# Refining a minibinder against phytoene synthase

The target is a phytoene synthase from Rhodospirillales, possibly a single domain of the full protein.

Target sequence: MPDSARQPRTPDLSMMGEEVRRQDRDRFMTALFAPEDRREDLFALYAFNADVAGIREKVSEPMMGLMRLQFWRDLLEGVFEKGTPPPTHPTAEALIGAIRRRNLPREPFDTLLEARERDMDDQPPDDREAFLAYARGTGGSVQRLAACILGAGDEETLAAADAVGTAWAITGLLRAVPFHAAQNRVYLPAAELTGRGIDGYVVAAGKPHDAVAAVAADLAGAARARLAEARGLRGRVSRAALPALLPAVLADGYLKRLQRLGWNVYHPDLGRVDVRPLRLTAAAFLSRY

The site combines a loop near the target's N terminus, the helical region that follows it, and a stretch near the C terminus. The binder has 63 residues in three helices.

Starting binder: MTPEEREELYQFVRAVLRKAIKSENEELTYAFALHLQFYLEEIAEANGGELSREEIRREIARV

This is the structural model for those sequences.
């Protein structure tokens, strides 16, 4: 029948695609601009990242979280060093497939897992440098791997992806302040807080405060500096990497919204879904991050 | 969402898809179709499911 050959213009999502849509909506939307086979490998990476990022919320105590991170370390050791067959675990199977299909480097995975050990530490990062190292180790590592999945592993493209991923992680940490506060957790750097006469207890109290807004503004400046760094590389970056760099466009939008709200990280409008995706649409047409 | 807002949203979607089709970049056009479909589904879910997934797919396919 001719009608059986006339598929909908968009297919149903794979299991990994559904997982990423649920867990990491923004990266899901940027990955849709990748070629189909690369997109499935991005979903595997982003599903893995969501699993790792969520460990602290799923365990009753830090040692259990470290054991879950060790599972991933052991799995990666088997894949990279020993050729061990994957276990029966859907996300692990998808990730190993992506690693082998795209010949992904090991180092960004090791950096990511090491950085995520901090999630098991209930204390804030000591200072701005520790905060930024965490953002780079998590978000930077993920977007470097995303660029590799897209076939764009040259030095300048990886530097741009690292910078975009770092800025994305900073943006996400600012957006997550109320979520962490509800769990009595603070990721804002302690030295920045004490330099403004407050501490993590003020942040965890979950209500607007001028000093918290000032710290947020400073960290947003660091995110914007990383975006500017990535954008300075545009003429030297592989166009194939665009889906891994599109989070820069979304970060612009979130940071502008936060700025309009006076850097009030507790403001409920920070979570509002835009009616029209103008930023992402324009970026995709112009092929510019 | 009012019927007027919904029609404006579909007009925006059609305009983007028509521009992508005129570019003659088949891969970009497919990427936009996917992006817009899932964005519309998200808006529909936020507004109590006024639009079905199948209806959204039909509107996109008309372009």
């Amino acid at each position: 029948m001719p009608d059986s050959a006339r598929q909908p213009r968009t297919p149903d999502l794979s299991m990994m695609g559904e997982e990423v849509r649920r867990q990491d909506r923004d990266r899901f939307m940027t990955a849709l601009f990748a070629p189909e086979d690369r997109r499935e490998d991005l979903f595997a990476l982003y599903a893995f990242n969501a699993d790792v990022a969520g460990i602290r919320e799923k365990v009753s105590e830090p040692m259990m979280g470290l054991m879950r991170l060790q599972f991933w370390r052991d799995l990666l050791e088997g894949v990279f060093e020993k050729g061990t067959p994957p276990p029966t675990h859907p996300t692990a199977e998808a990730l190993i497939g992506a690693i082998r299909r795209r010949n992904l480097p090991r180092e960004p995975f090791d950096t990511l897992l090491e950085a995520r050990e901090r999630d098991m530490d209930d204390q804030p990062p000591d200072d701005r440098e520790a905060f930024l190292a965490y953002a780079r180790g998590t978000g930077g590592s993920v977007q470097r791997l995303a660029a590799c999945i897209l076939g764009a592993g040259d030095e300048e493209t990886l530097a741009a992806a690292d910078a975009v991923g770092t800025a994305w992680a900073i943006t996400g940490l600012l957006r997550a302040v109320p979520f962490h506060a509800a769990q009595n957790r603070v990721y804002l750097p302690a030295a920045e807080l004490t330099g403004r006469g407050i501490d993590g207890y003020v942040v965890a109290a979950g209500k607007p405060h001028d000093a918290v807004a000032a710290v947020a503004a400073d960290l947003a400046g660091a995110a914007r500096a990383r975006l500017a760094e990535a954008r300075g590389l545009r003429g030297r970056v592989s166009r194939a990497a665009l889906p891994a760099l599109l989070p820069a466009v979304l970060a612009d939008g979130y940071l502008k919204r936060l700025q309009r709200l006076g850097w009030n990280v507790y403001h409920p409008d920070l979570g509002r879904v835009d009616v029209r995706p103008l930023r992402l649409t324009a970026a995709a047409f112009l092929s510019r991050y | 969402m009012t019927p007027e807002e919904r029609e404006e949203l579909y007009q925006f979607v059609r305009a983007v898809l028509r521009k992508a089709i005129k570019s003659e970049n088949e891969e970009l056009t497919y990427a936009f179709a996917l992006h817009l479909q899932f964005y519309l589904e998200e808006i529909a879910e936020a507004n109590g499911g006024e639009l079905s997934r199948e209806e959204i797919r039909r509107e996109i396919a008309r372009v």

All structures and effects on binding described here are computed estimates, not measurements. Each variant is built on, and compared with, the best design so far, called the working design.

## Y30D/A31S/E42D

In the binder's second helix, Tyr30 grazes target Arg9, Pro11 and Arg39, Ala31 rests on target Phe33, and Glu42 forms a salt bridge with target Arg25. The Y30D/A31S/E42D variant is a keeper, predicted to bind better, and becomes the working design.

Asp30 pairs with target Arg6 and hydrogen-bonds to the target backbone at Arg9. Ser31 adds a hydrogen bond to the backbone of target Leu32, while Asp42 retains the existing bridge. Binder Glu26 and Thr29 now reach target Arg6 and Pro8, respectively. Anchoring this loop probably helps, though no single mutation can take the credit.

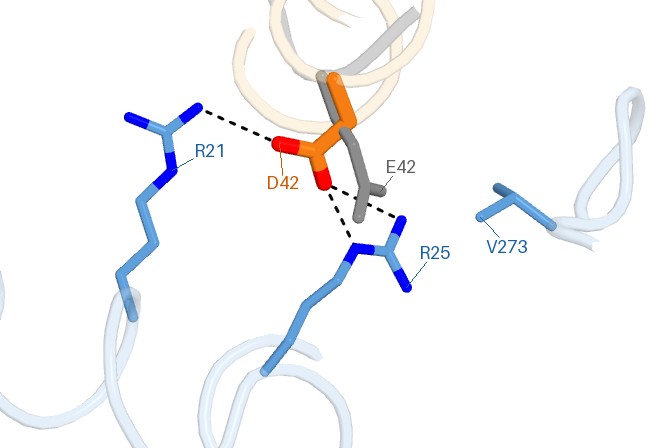
E42D near target Arg21, Arg25 and Val273, with the old side chain gray, the new one orange and target residues blue. These views use one predicted model apiece and draw its polar contacts as dashes; a bond that most other predictions lack is treated as absent in the text.

## K19I

Lys19, in the binder's first helix, lies against target Phe285. Variant K19I is predicted to be affinity-lowering and is set aside.

Ile19 still touches that ring, but binder Val16 no longer does. A branched side chain may fit here less easily than flexible lysine.

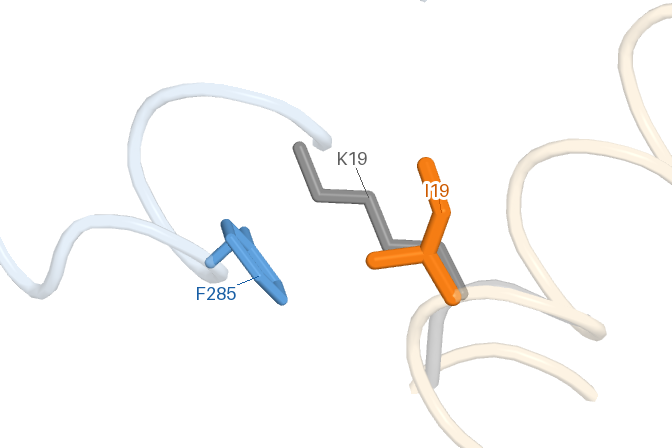
K19I beside target Phe285.

## E26F/D30I

Binder Glu26 and Asp30 both form salt bridges with target Arg6. The computed verdict on E26F/D30I is greatly reduced binding, so both acids stay.

The variant cannot be placed reliably on the target. Hydrophobic side chains presumably cannot replace the charge pairing with the loop, but either mutation could be responsible.

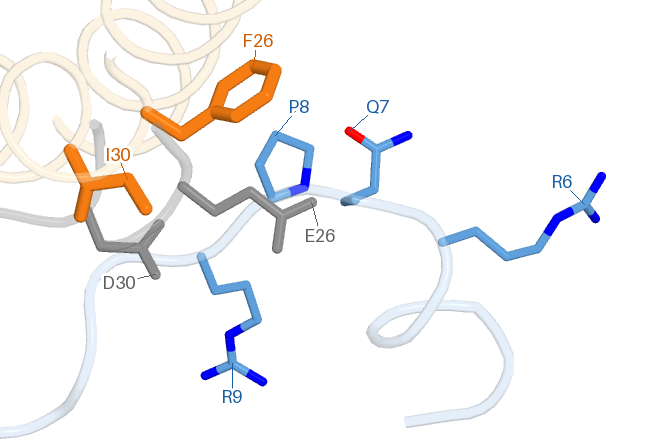
E26F and D30I with target Arg6, Gln7, Pro8 and Arg9.

## R53Y

Arg53, in the binder's third helix, sits near another positive charge, target Arg21. The R53Y variant is dropped, as it is predicted to bind far worse.

No dependable binding arrangement emerges. Removing a repulsion would ordinarily help, so the contacts do not explain this result.

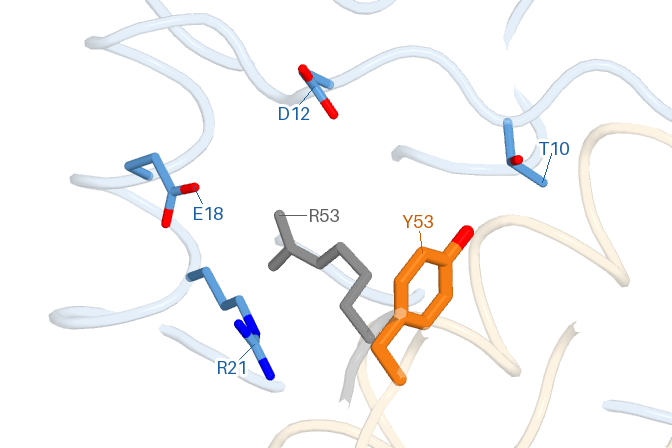
R53Y laid onto the earlier design's pose, with target Thr10, Asp12, Glu18 and Arg21.

## D30I

Binder Asp30, which engages target Arg6 and Arg9, now changes alone. Variant D30I is modelled as strongly affinity-lowering and is discarded.

Its placement is uncertain even with binder Glu26 intact. Losing aspartate's polar bonds is a likely cause. Since the starting tyrosine also lacks them, isoleucine's branched shape may carry an additional cost.

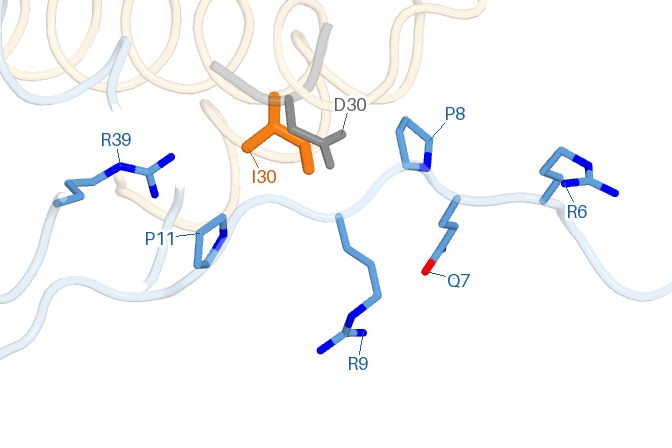
D30I with target Arg6, Pro8, Arg9, Pro11 and Arg39.

## F38D

Phe38, in the binder's second helix, nestles among target Leu13, Arg21, Phe28 and Met29. The verdict on F38D is sharply reduced predicted binding, and phenylalanine stays.

The prediction yields no trustworthy complex. A small, charged side chain probably leaves this largely hydrophobic patch poorly covered.

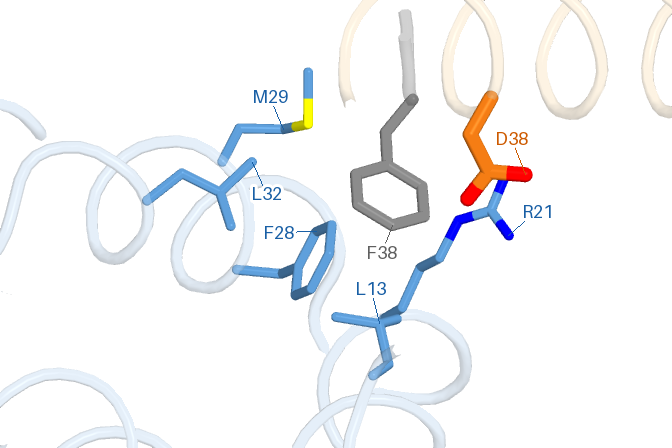
F38D laid onto the earlier design's pose, with target Leu13, Arg21, Phe28, Met29 and Leu32.

## Y39K/D42W

Binder Tyr39 hydrogen-bonds to the target backbone from Asp274 to Arg276 and leans on target Pro277, while binder Asp42 pairs with target Arg25. The Y39K/D42W variant is one to drop, with far worse binding expected.

Its position on the target is unresolved. Losing the ring at 39, the charge at 42, or both could account for this.

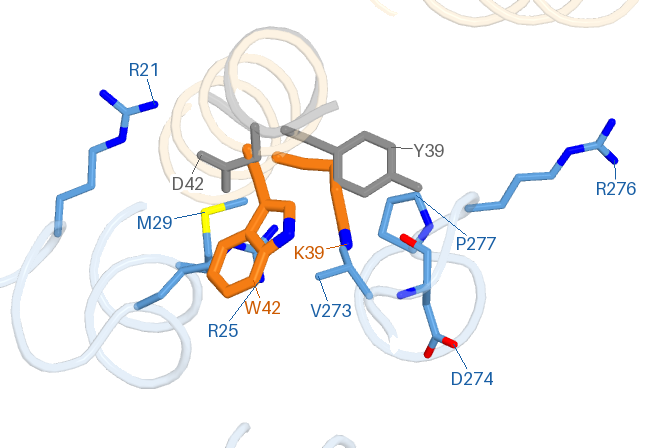
Y39K and D42W laid onto the earlier design's pose, with target Arg21, Arg25, Met29, Asp274 and Pro277.

## E27Q

Glu27, early in the binder's second helix, touches target Pro35. Variant E27Q is predicted to be affinity-enhancing and joins the working design.

Gln27 keeps that contact and hydrogen-bonds to the backbone of target Phe33. Its amide can donate a hydrogen bond, which a charged carboxylate cannot, and this plausibly explains the gain.

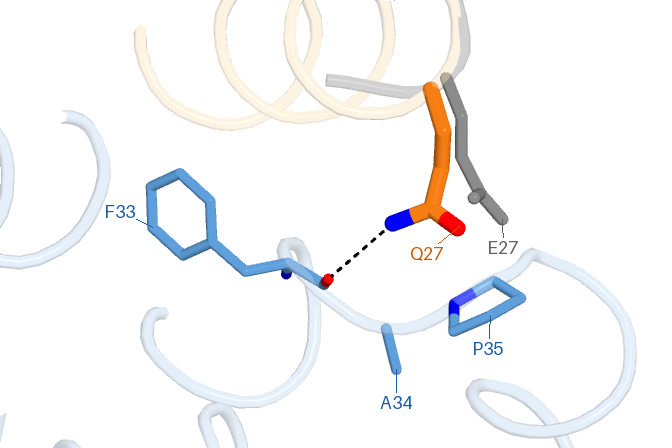
E27Q with target Phe33, Ala34 and Pro35.

## V16T

Val16, in the binder's first helix, sits against target Thr281 and Phe285. The modelled verdict on V16T is reduced binding, so valine remains.

Thr16 only brushes target Thr281, and binder Ala20 loses touch with target Phe285. Threonine resembles valine in shape but swaps a methyl for a hydroxyl, which probably suits this nonpolar contact less well.

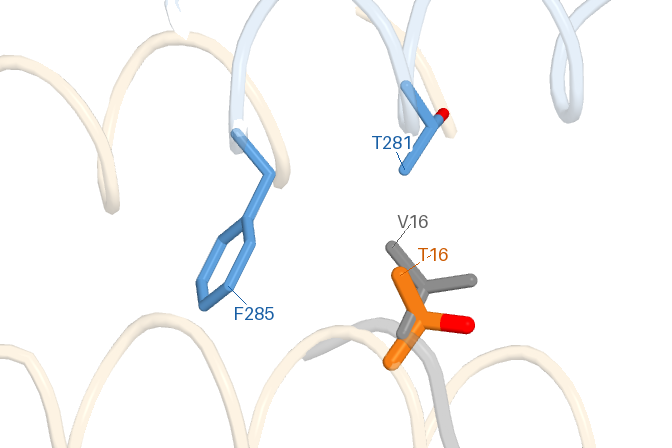
V16T with target Thr281 and Phe285.

## H35F

His35, midway along the binder's second helix, meets target Met29, Phe33, Pro277 and Leu280. The H35F variant is predicted to bind far better and is carried forward.

Phe35 keeps those partners and adds target Leu32, Val275 and Thr281. Binder Phe38 also reaches target Leu32, although binder Val16 and Ala20 let go of target Phe285. The larger, nonpolar ring seems to fill the hydrophobic pocket where the target's N-terminal and C-terminal regions meet.

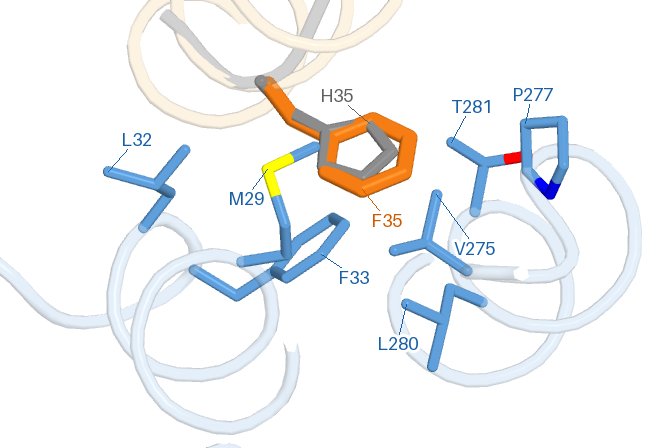
H35F among target Met29, Leu32, Phe33, Val275, Pro277, Leu280 and Thr281.

## L28A/F38I/R62N

Binder Leu28 contacts target Ala284 and Phe285, binder Phe38 covers the patch around target Phe28, and Arg62 in the binder's third helix has no lasting target partner. Variant L28A/F38I/R62N is computed to be affinity-lowering and is not kept.

Ala28 loses leucine's contacts, Ile38 keeps phenylalanine's partners, and Asn62 stays unengaged. Other contacts shift both ways, with binder Gln27 losing its hydrogen bond. Smaller side chains at 28 and 38 may pack less fully, but the mutations' effects cannot be separated.

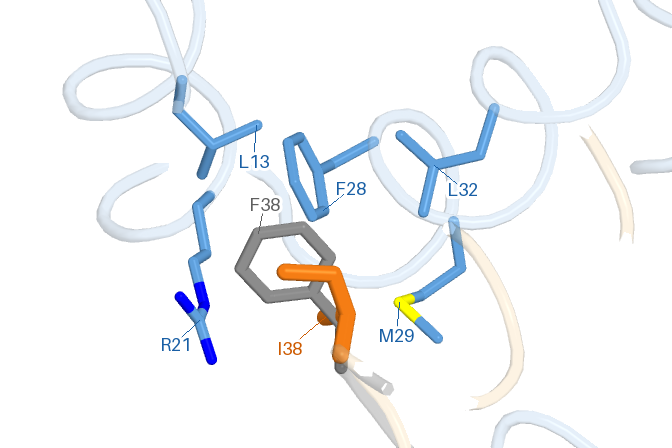
F38I with target Leu13, Arg21, Phe28, Met29 and Leu32.

## F12Y/F38D/E41R

Phe12, in the binder's first helix, rests on target Pro277 and Leu278. Binder Phe38 occupies its hydrophobic patch, and binder Glu41 pairs with target Arg21. The predicted verdict on F12Y/F38D/E41R is reduced binding, leaving the working design as it is.

Tyr12 adds a hydrogen bond to target Thr281. Asp38 bridges to target Arg21 and Arg25 but gives up target Leu13, Met29 and Leu32. Arg41 pairs with target Glu18 while lying near the like charge of target Arg21. Aspartate at 38 can evidently be accommodated in this setting, yet the new polar bonds apparently do not offset the lost packing and added repulsion.

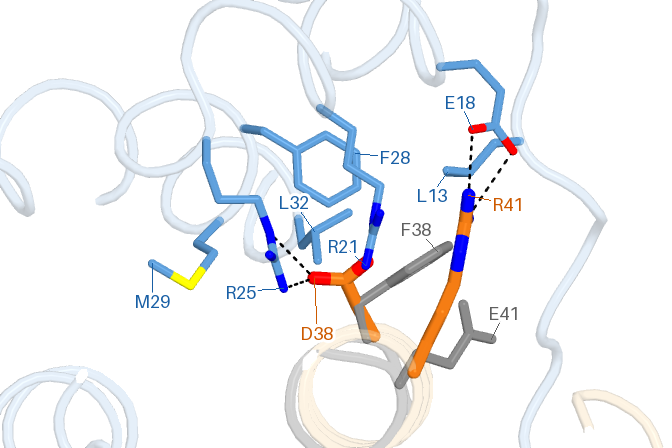
F38D and E41R with target Leu13, Glu18, Arg21, Arg25, Phe28, Met29 and Leu32.

## Q37L/Y39W

In the binder's second helix, Gln37 skims target Thr10, and Tyr39 now lies against target Val275 and Pro277. The Q37L/Y39W variant is expected to bind better and becomes the working design.

Leu37 settles against target Thr10, which also gains a hydrogen bond from binder Arg57. Trp39 retains only target Pro277. Closer contact with the N-terminal loop may explain the improvement, though neither mutation is tested alone.

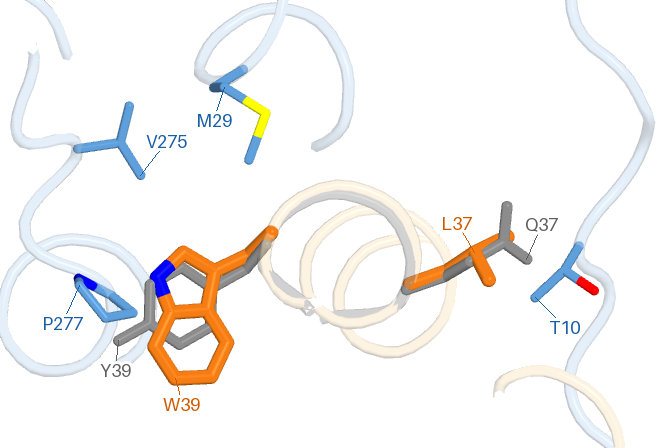
Q37L and Y39W with target Thr10, Met29, Val275 and Pro277.

## F35E

Binder Phe35 occupies the pocket that includes target Met29, Phe33 and Leu280. Variant F35E is predicted to lower affinity sharply and is rejected.

Glu35 hydrogen-bonds to target Thr281 but packs against only target Phe33 and Pro277. Binder Phe12, Val16 and Gln27 lose contacts too. Burying a charge among nonpolar residues probably costs much more than the hydrogen bond returns.

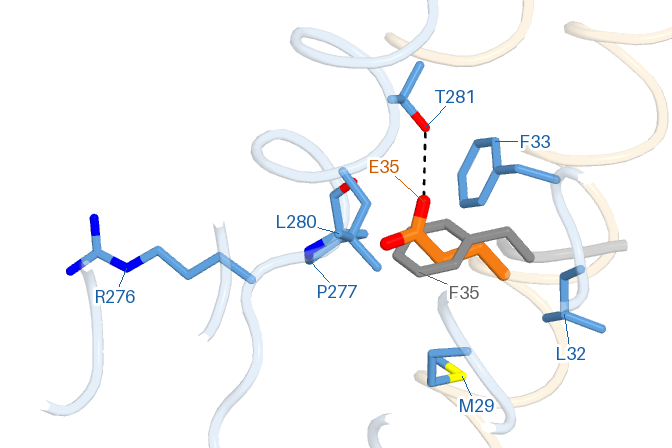
F35E with target Met29, Leu32, Phe33, Pro277, Leu280 and Thr281.

## Q11E

Gln11, in the binder's first helix, makes no persistent contact with the target. The computed verdict on Q11E is essentially unchanged binding, and glutamine is retained.

Glu11 finds no steady partner either, which likely explains why its charge matters so little.

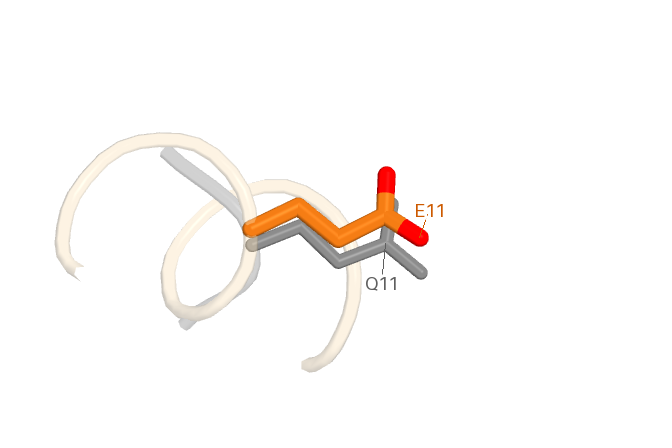
Q11E, with no target residue close enough to be drawn.

## The final design

The best design carries E27Q/Y30D/A31S/H35F/Q37L/Y39W/E42D. It is predicted to bind far better than the starting binder, and its interface is modelled with confidence.

Final binder: MTPEEREELYQFVRAVLRKAIKSENEQLTDSFALFLLFWLEDIAEANGGELSREEIRREIARV

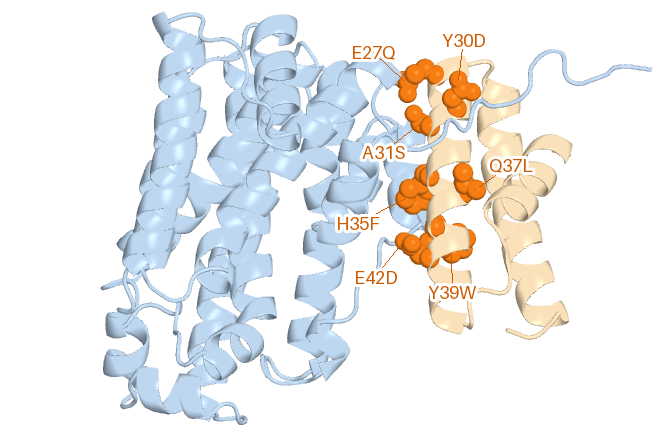
The final complex, with the target pale blue, the binder pale orange and side chains that differ from the start as orange spheres.

## What this target wants from a binder

The predictions favor an interface carried by the binder's second helix, with a hydrophobic center: phenylalanine at 35 and 38, alongside Leu28 and Phe32. Leu37 and Trp39 are favored as a pair. In the binder's first helix, valine is preferred to threonine at 16, and lysine to isoleucine at 19.

Around that center, they favor polar side chains with specific partners. Binder acids at 26 and 30 face target Arg6, and those at 41 and 42 face target Arg21 and Arg25. Binder Gln27 and Ser31 hydrogen-bond to the target backbone at Leu32 and Phe33.

The predictions argue against acids at binder positions 35 and 38, isoleucine at 30, and giving up the ring at 39 together with the acid at 42. They also prefer arginine to tyrosine at 53, for reasons the contacts do not reveal.